The target is ferredoxin from Actinomycetes.

Target sequence: MTDTGTRTASGAGVTITIDHELCYGTGACARRASDVFVILGDVQAETGKSYVRADVAWDQVDGATVKSAADACPWAAIEVSG

Starting antibody Fv, with heavy and light chains each numbered sequentially: VH: QVQLVQSGAEVKKPGSSVKVSCKASGGTFDNLAISWVRQAPGQGLEWMGWILIEYGKTNYAQKFQGRVIITADESSNTAYMELNSLKSEDTAVYYCAKLAVRIRVGGGYTPANYLDIWGQGTMVTVSS VL: DIVLTQTPLSLPVSLGDQASISCRSSQSVPPDSRHFSLHWYLQKPGQSPKLLIYKISNRASGVPDRFSGSGSGTDFTLKISRVEAEDLGVYFCSQSYGPKSITFGAGTKLELK

Folding the sequences together gives this model.
Amino acid sequence: MTDTGTRTASGAGVTITIDHELCYGTGACARRASDVFVILGDVQAETGKSYVRADVAWDQVDGATVKSAADACPWAAIEVSG
Amino acid sequence: QVQLVQSGAEVKKPGSSVKVSCKASGGTFDNLAISWVRQAPGQGLEWMGWILIEYGKTNYAQKFQGRVIITADESSNTAYMELNSLKSEDTAVYYCAKLAVRIRVGGGYTPANYLDIWGQGTMVTVSS
Amino acid sequence: DIVLTQTPLSLPVSLGDQASISCRSSQSVPPDSRHFSLHWYLQKPGQSPKLLIYKISNRASGVPDRFSGSGSGTDFTLKISRVEAEDLGVYFCSQSYGPKSITFGAGTKLELK
């Protein structure tokens, strides 16, 4: 593995960074903000990771809601700026 | 105020298994994670793995992969460590410890991953 | 895996001495520090280990200010400004790399001359 596994998505002044080295696919973020986050991969085999959905409606994203969803991550894998 | 209380000492034969319990009490727990660490007599500390109790997620040290099974009962905040195919080299004190997974920094969180509260230890002796 | 090398392995002192314990990491600490963390534990005779310092320099609750941690890159240090009898025991440095791994140094025994 030569990549840290960090994923970044931005829109409407909000930047979301997800660090796959810290994410264990608990689903806490997706349960709280399912219009922004999704878990992809096999959660049972620890390959399930959080992603920012490709179809995010950025003009409808509430930064405070996304921050609350990120704060639910056990190892703080998700950072929100903007 | 948080306490981790482990099950009592055990004497085991080679080839058998042992299951040690670790009950967390005395606090309100958010993202409770229990790590297992062992210490052979006169030796240093060796991390075995952790469990994130609410989600049942585990991670095992490479050395123990395939021999250790860490489980939990969320309703009682109890973690269990089972070590199979015991050898005399597995004679050690087995500790559970609460893994502080994150800390608050300003308005957010950062990963931490230190062992803030330790159980009293469980001596497991493997002898023929 | 990251290897931590502690020196010295035994540190004889007199009460009131300053003590210094070194922990060297096989890998340099990344600038972001979100993955790599370095901690110190004290195991007094007959007791479980207890957290002393977390994330290089932060004292755990109840730890006296005569303990300080510092370091960067590959080199980390625990200092005790005036050793007291209650400080005797084995000191372990430990690293964590996110939730992925935890390793320990071999320990430094702080003991009376």
């Amino acid at each position: 593995m030569t990549d840290t596994g960090t994923r970044t998505a931005s829109g409407a002044g909000v930047t979301i960074t997800i660090d796959h080295e810290l994410c264990y696919g608990t689903g806490a973020c997706a349960r709280r903000a399912s219009d922004v986050f999704v878990i992809l991969g096999d959660v049972q085999a620890e390959t399930g990771k959080s992603y920012v959905r490709a179809d995010v409606a950025w003009d409808q994203v509430d930064g405070a809601t996304v921050k609350s969803a990120a704060d639910a991550c056990p190892w703080a894998a998700i950072e929100v700026s903007g | 105020q948080v306490q981790l209380v482990q099950s009592g000492a055990e004497v085991k034969k080679p080839g058998s298994s042992v299951k040690v319990s670790c009950k967390a009490s005395g606090g309100t727990f958010d993202n409770l994670a229990i790590s297992w660490v062992r210490q052979a007599p006169g030796q240093g500390l060796e991390w075995m793995g952790w469990i994130l109790i609410e989600y049942g997620k585990t991670n095992y040290a490479q050395k123990f992969q395939g021999r250790v099974i860490i489980t939990a009962d969320e309703s009682s905040n109890t973690a269990y460590m089972e070590l199979n195919s015991l050898k005399s080299e597995d004679t050690a004190v087995y500790y559970c410890a609460k893994l502080a997974v994150r800390i608050r920094v300003g308005g957010g969180y950062t990963p931490a991953n230190y062992l803030d509260i330790w159980g009293q230890g469980t001596m497991v002796t493997v002898s023929s | 895996d990251i290897v931590l090398t502690q020196t010295p392995l035994s540190l004889p002192v007199s009460l009131g001495d300053q003590a210094s314990i070194s922990c060297r990491s096989s890998q340099s600490v990344p600038p972001d520090s979100r993955h790599f963390s370095l901690h110190w534990y004290l195991q007094k005779p007959g007791q479980s280990p207890k957290l002393l310092i977390y994330k290089i320099s932060n004292r755990a609750s109840g730890v006296p200010d005569r303990f300080s941690g510092s370091g960067s890159g590959t080199d980390f240090t625990l200092k005790i400004s005036r050793v007291e009898a209650e400080d005797l025991g084995v000191y372990f440095c430990s690293q964590s790399y996110g939730p992925k791994s935890i390793t320990f140094g071999a320990g430094t025994k702080l003991e009376l001359k």

All structures and binding outcomes described here come from computation, and none has been measured in an experiment.

## Trial 1: heavy Y55F, light Y97L

Heavy Y55F and light Y97L are together predicted to be neutral relative to the starting design, which remains the current lead. Heavy Tyr55 in CDR-H2 rests against target Thr26, and phenylalanine keeps that contact without the hydroxyl. Light Tyr97 in CDR-L3 only grazes target Glu21, while leucine makes no lasting contact. Neither hydroxyl appears essential in this background.

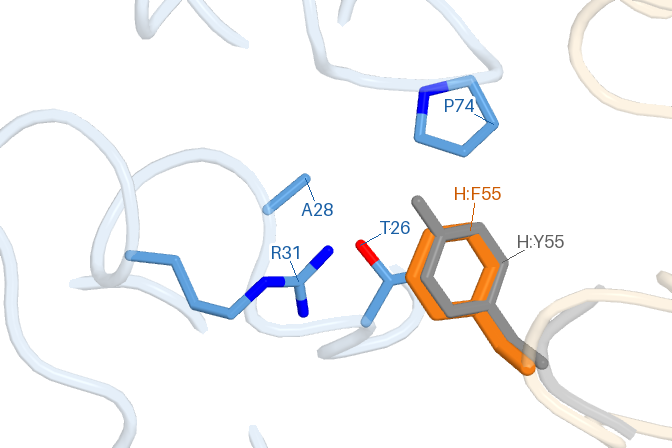
Heavy Y55F near target Thr26, Ala28, Arg31 and Pro74, with the old side chain in gray, the new one in orange and target residues in blue. Only one of the repeated predictions is pictured each time, with dashes for its possible hydrogen bonds; only those that persist from model to model count as bonds in the text.

## Trial 2: light G98E

With light G98E, predicted affinity falls. Light Gly98 in CDR-L3 brushes target Leu22, and the glutamate finds no steady partner. The effect spreads along the loop: light Pro99 loses target Leu22, and light Lys100 gives up its salt bridge to target Glu21 and lies against target Tyr24 instead. The loop may need glycine's flexibility, or a new negative charge may be unwelcome near Glu21.

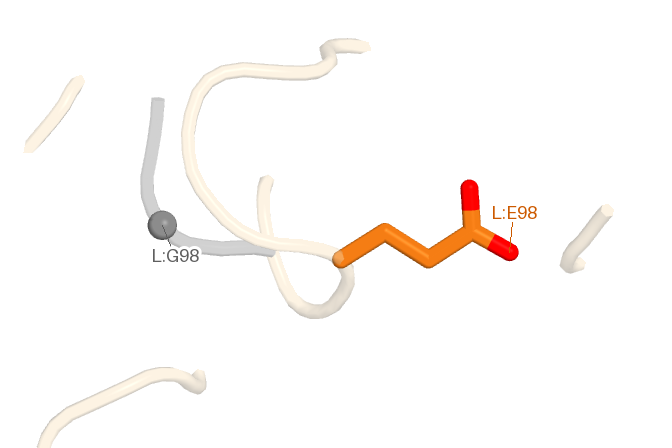
Light G98E, with the old binder laid onto the new pose and no target residue near enough to be drawn.

## Trial 3: heavy R102H

Heavy R102H is expected to give a weaker binder than the current lead. Heavy Arg102 in CDR-H3 hydrogen-bonds to the backbone of target Asp71 and Cys73, where a helix runs into a loop. The shorter histidine bonds to the backbone of target Pro74 instead, and light Tyr97 gains a hydrogen bond to target Glu21. In this design, the new bonds apparently do not replace what arginine's long reach and multiple donors provide.

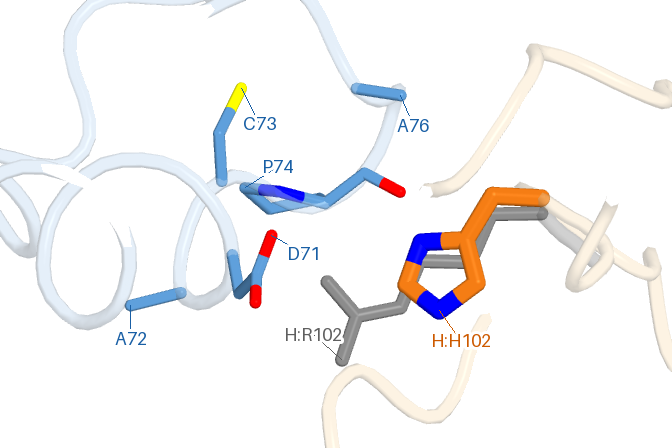
Heavy R102H beside target Asp71, Ala72, Cys73, Pro74 and Ala76.

## Trial 4: heavy N31G/P111D

Heavy N31G/P111D is predicted to be strongly deleterious. In the current lead, heavy Asn31 in CDR-H1 touches target Pro74, and heavy Pro111 in CDR-H3 sits against target Leu22. The mutant cannot be placed reliably on the target, so its contacts are unknown. Glycine removes a side chain, and aspartate puts a charge where a rigid ring met a nonpolar surface. Either could be responsible.

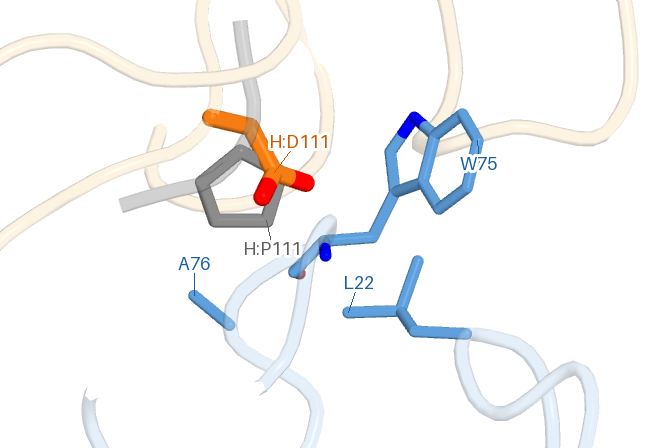
Heavy P111D with target Leu22, Trp75 and Ala76.

## Trial 5: heavy Y109F

Heavy Y109F is predicted to be harmless but brings no gain, so it is not kept. Heavy Tyr109 in CDR-H3 lies against Asp71 on the target helix, and phenylalanine does the same. The contact seems to depend on the ring, with little contribution from the hydroxyl.

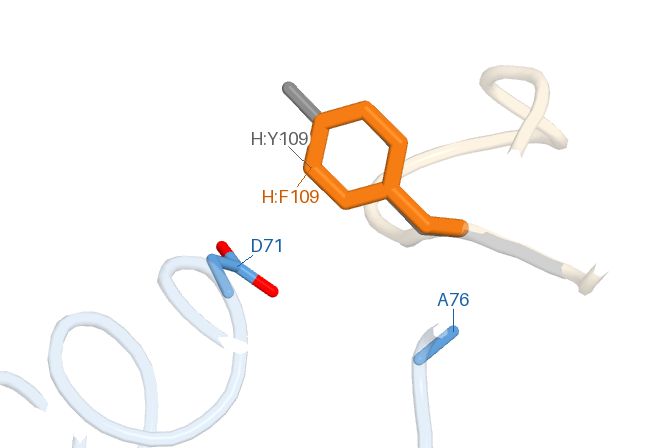
Heavy Y109F next to target Asp71 and Ala76.

## Trial 6: heavy R102N, light G98K

The design carrying heavy R102N and light G98K is predicted to bind more weakly. It has no dependable modelled pose, so the fate of heavy Arg102's bonds to target Asp71 and Cys73, and of light Gly98's slight touch on target Leu22, is unclear. Both positions have now been altered in other weakened designs, and neither mutation can be singled out. Lysine offers no evident rescue at light 98, although its charge is opposite to that of the earlier glutamate.

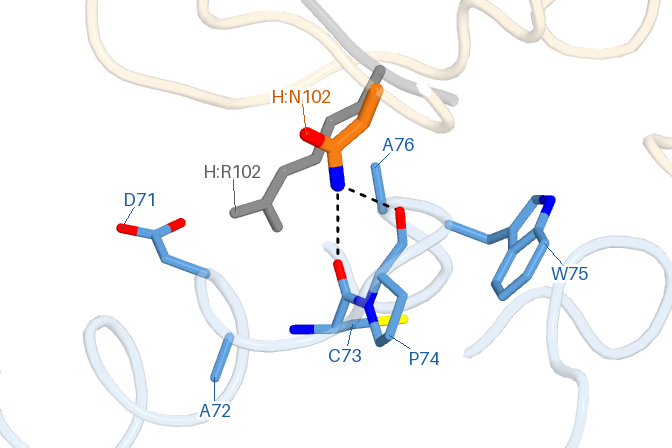
Heavy R102N with target Asp71, Ala72, Cys73, Pro74, Trp75 and Ala76.

## Trial 7: heavy G108Q

Heavy G108Q leaves predicted affinity essentially unchanged, and the current lead stays. Both glycine and glutamine at this CDR-H3 position make only glancing contact with target Lys67. There seems to be room for a side chain, but glutamine gains nothing from it.

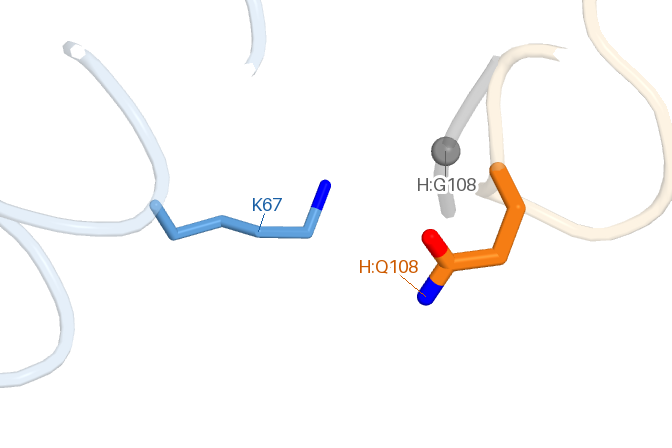
Heavy G108Q near target Lys67.

## Trial 8: heavy R102T

Predicted affinity falls with heavy R102T. The complex is too uncertain to assign contacts to the threonine. A short, branched side chain would probably struggle to reach the backbone of target Asp71 and Cys73 as arginine does, and the starting design appears to depend on that attachment.

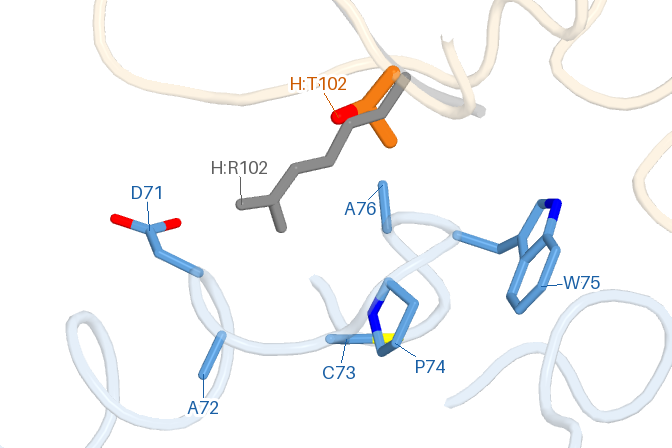
Heavy R102T alongside target Asp71, Ala72, Cys73, Pro74, Trp75 and Ala76.

## Trial 9: heavy Y109I

Heavy Y109I is predicted to be harmful. Tyrosine lies against target Asp71, but the isoleucine variant settles into no trustworthy pose. Since phenylalanine is tolerated, the likely requirement is a flat aromatic ring, and hydrophobicity alone seems insufficient.

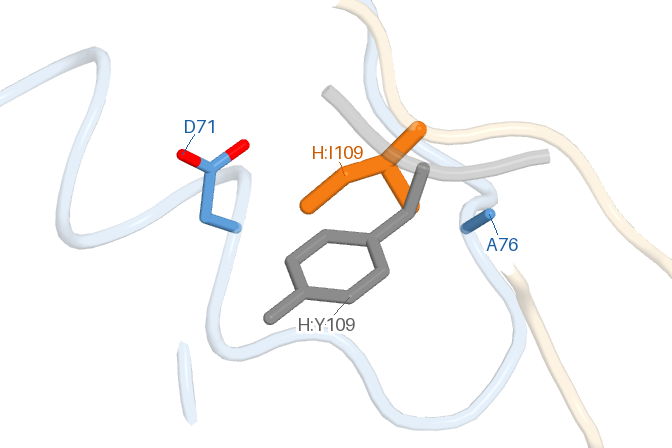
Heavy Y109I near target Asp71 and Ala76.

## Trial 10: light R34N

Light R34N is expected to be a weaker binder. Light Arg34 in CDR-L1 hydrogen-bonds to the backbone of target Ala76 and lies along Glu79 on a target strand, forming a salt bridge with it. Asparagine loses all of this and merely skims target Leu22. It lacks both the length and the positive charge that this acidic site seems to call for.

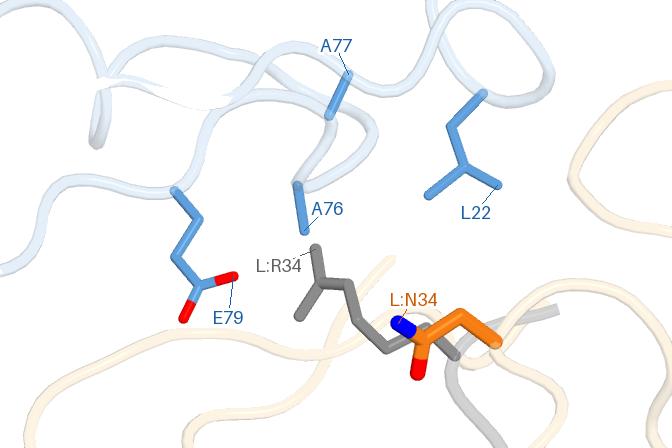
Light R34N with target Leu22, Ala76, Ala77 and Glu79.

## Trial 11: heavy V101T/G107D

With heavy V101T/G107D, predicted affinity rises, and this design becomes the current lead. Heavy Val101 in CDR-H3 sits against target Pro74 and Trp75. Threonine has a similar shape and keeps the Trp75 contact, while adding a hydrogen bond to the Pro74 backbone. Heavy Asp107 retains the backbone hydrogen bond that glycine makes to target Lys67. Its charge could suit that lysine, although no salt bridge is seen.

Elsewhere, light Tyr97 gains a hydrogen bond to target Glu21, and heavy Asn113 loses one to target Trp75. The threonine's new bond is a plausible source of the gain, but neither mutation is tested alone.

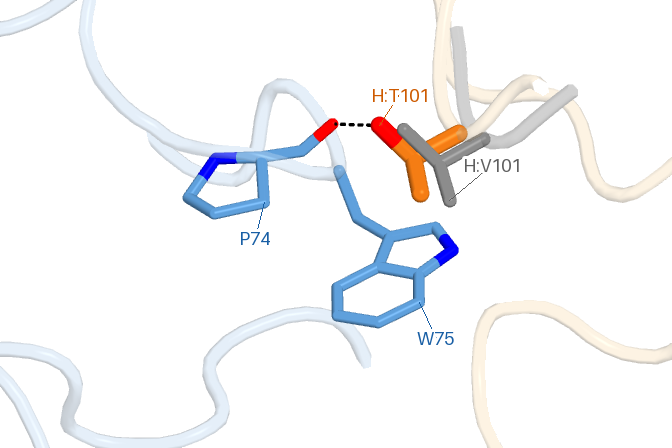
Heavy V101T beside target Pro74 and Trp75.

## Trial 12: heavy Y55N/T101K

Heavy Y55N/T101K is predicted to bind far more weakly than the current lead. Heavy Asn55 replaces the ring's contact with target Thr26 by a hydrogen bond to that residue's backbone. Heavy Lys101 touches target Pro74 but loses threonine's backbone bond and its contact with target Trp75. A long, charged side chain may fit poorly where compact valine and threonine are accommodated. Losing the aromatic ring at heavy 55 may contribute as well.

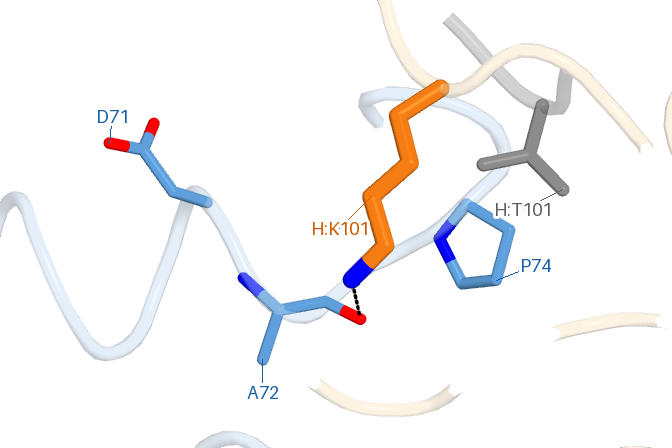
Heavy T101K with target Asp71, Ala72 and Pro74, the old binder laid onto the new pose.

## Trial 13: heavy G108R, light H35R

Heavy G108R together with light H35R is predicted to be beneficial, and both join the current lead. Heavy Gly108 only grazes target Lys67 and Asp71, whereas arginine reaches target Glu79 to form a salt bridge. In CDR-L1, light His35 hydrogen-bonds to target Asp19 and touches Asp19, Glu21 and Leu22. Arginine makes a salt bridge to Asp19 while staying against Glu21 and Leu22. Heavy Asn113 also regains its bond to target Trp75.

Both mutations bring positive charge to target carboxylates, which probably explains the improvement, though their separate shares are unknown.

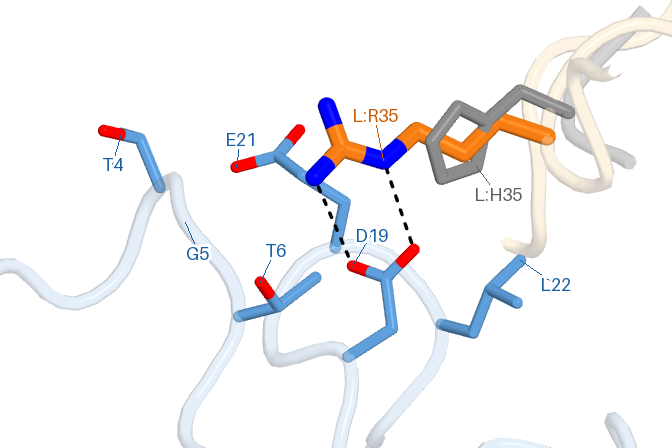
Light H35R among target Thr4, Gly5, Thr6, Asp19, Glu21 and Leu22.

## Trial 14: heavy R102N

On the current lead, heavy R102N is predicted to be neutral, and arginine is retained. Heavy Arg102 bonds to the backbone of target Asp71 and Cys73 and touches Pro74, while asparagine bonds to the Pro74 backbone. Heavy Asn31 gains contact with target Pro74, heavy Pro111 loses target Leu22, and heavy Asn113 loses its bond to target Trp75.

Histidine makes a similar switch of partners in trial 3, where predicted affinity falls, so these contacts alone do not explain the difference. The interactions added since then may make the interface less reliant on Arg102, or asparagine may simply fit better. Light G98K could also account for the result of trial 6.

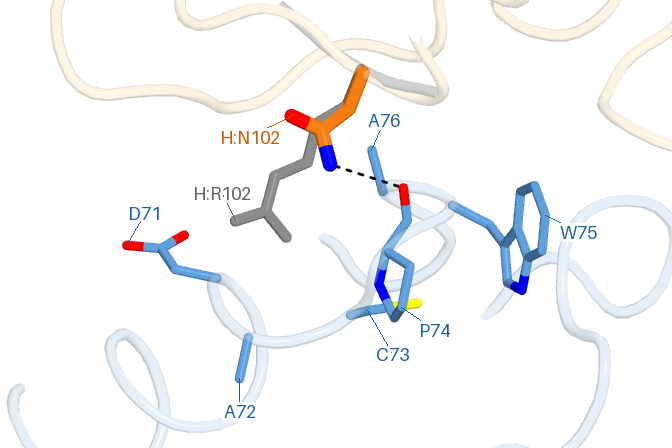
Heavy R102N near target Asp71, Ala72, Cys73, Pro74, Trp75 and Ala76.

## Trial 15: heavy A33I

The heavy A33I design is predicted to bind more tightly and becomes the current lead. Heavy Ala33 in CDR-H1 has no stable contact with the target, while isoleucine reaches target Trp75. The larger nonpolar side chain probably fills spare room beside the indole ring. Around it, heavy Asn31 gains target Pro74 and heavy Arg102 gains target Ala76, while heavy Leu52 loses Pro74 and heavy Asn113 loses its bond to Trp75. As the only mutation in this trial, A33I can be credited with the net gain.

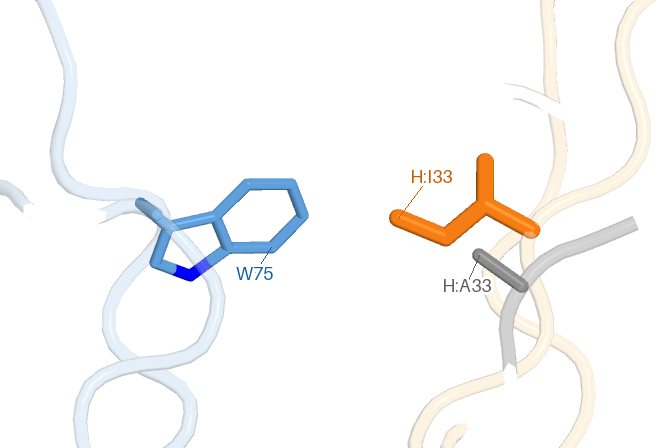
Heavy A33I next to target Trp75.

## The resulting design

The best design overall carries heavy A33I/V101T/G107D/G108R and light H35R. It is expected to be a much stronger binder than the starting design, and its interface is modelled with confidence.

Final sequence: VH: QVQLVQSGAEVKKPGSSVKVSCKASGGTFDNLIISWVRQAPGQGLEWMGWILIEYGKTNYAQKFQGRVIITADESSNTAYMELNSLKSEDTAVYYCAKLATRIRVGDRYTPANYLDIWGQGTMVTVSS VL: DIVLTQTPLSLPVSLGDQASISCRSSQSVPPDSRRFSLHWYLQKPGQSPKLLIYKISNRASGVPDRFSGSGSGTDFTLKISRVEAEDLGVYFCSQSYGPKSITFGAGTKLELK

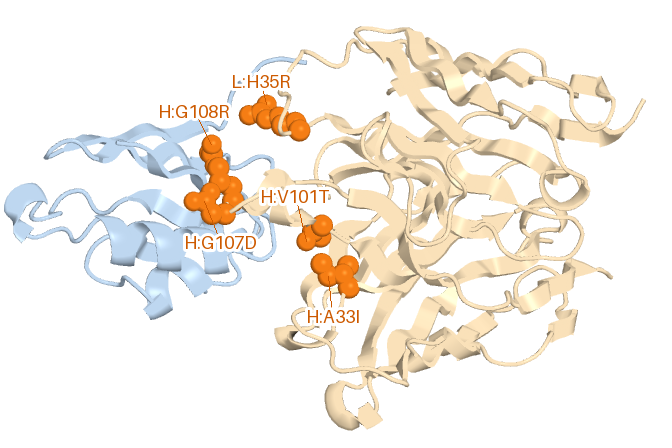
The whole final complex, with the target in pale blue, the binder in pale orange and side chains that differ from the start as orange spheres.

## What the predictions favor

The predictions favor close, largely nonpolar contact around target Tyr24, Pro74 and Trp75. Heavy Ile33, Trp50, Leu52 and Thr101 and light Pro99 surround Trp75, with Trp50 and Pro99 also meeting Tyr24. Heavy 33 benefits from isoleucine's added bulk, and heavy 101 appears to suit a compact residue, with threonine able to bond to the Pro74 backbone. Heavy 109 wants an aromatic ring against target Asp71, and heavy 55 is best kept aromatic against target Thr26, on less direct evidence.

The target's acidic residues favor long, positive side chains. Light Arg34 pairs with Glu79, light Arg35 with Asp19 and Asp3, and light Lys100 with Glu21. Heavy Arg108 is less certain, since its salt bridge to Glu79 is absent from the final model. Arginine at heavy 102 is the safest choice for the backbone of target Asp71 and Cys73, although asparagine is tolerated in an improved background.

Changes to avoid are asparagine at light 34, isoleucine at heavy 109, histidine or threonine at heavy 102, and glutamate at light 98, where glycine is best left in place. Lysine at light 98 is suspect too. The largest predicted losses come from heavy N31G/P111D and heavy Y55N/T101K, each tested only as a pair, and each trading away existing side-chain contact while placing a charge beside a nonpolar part of the target.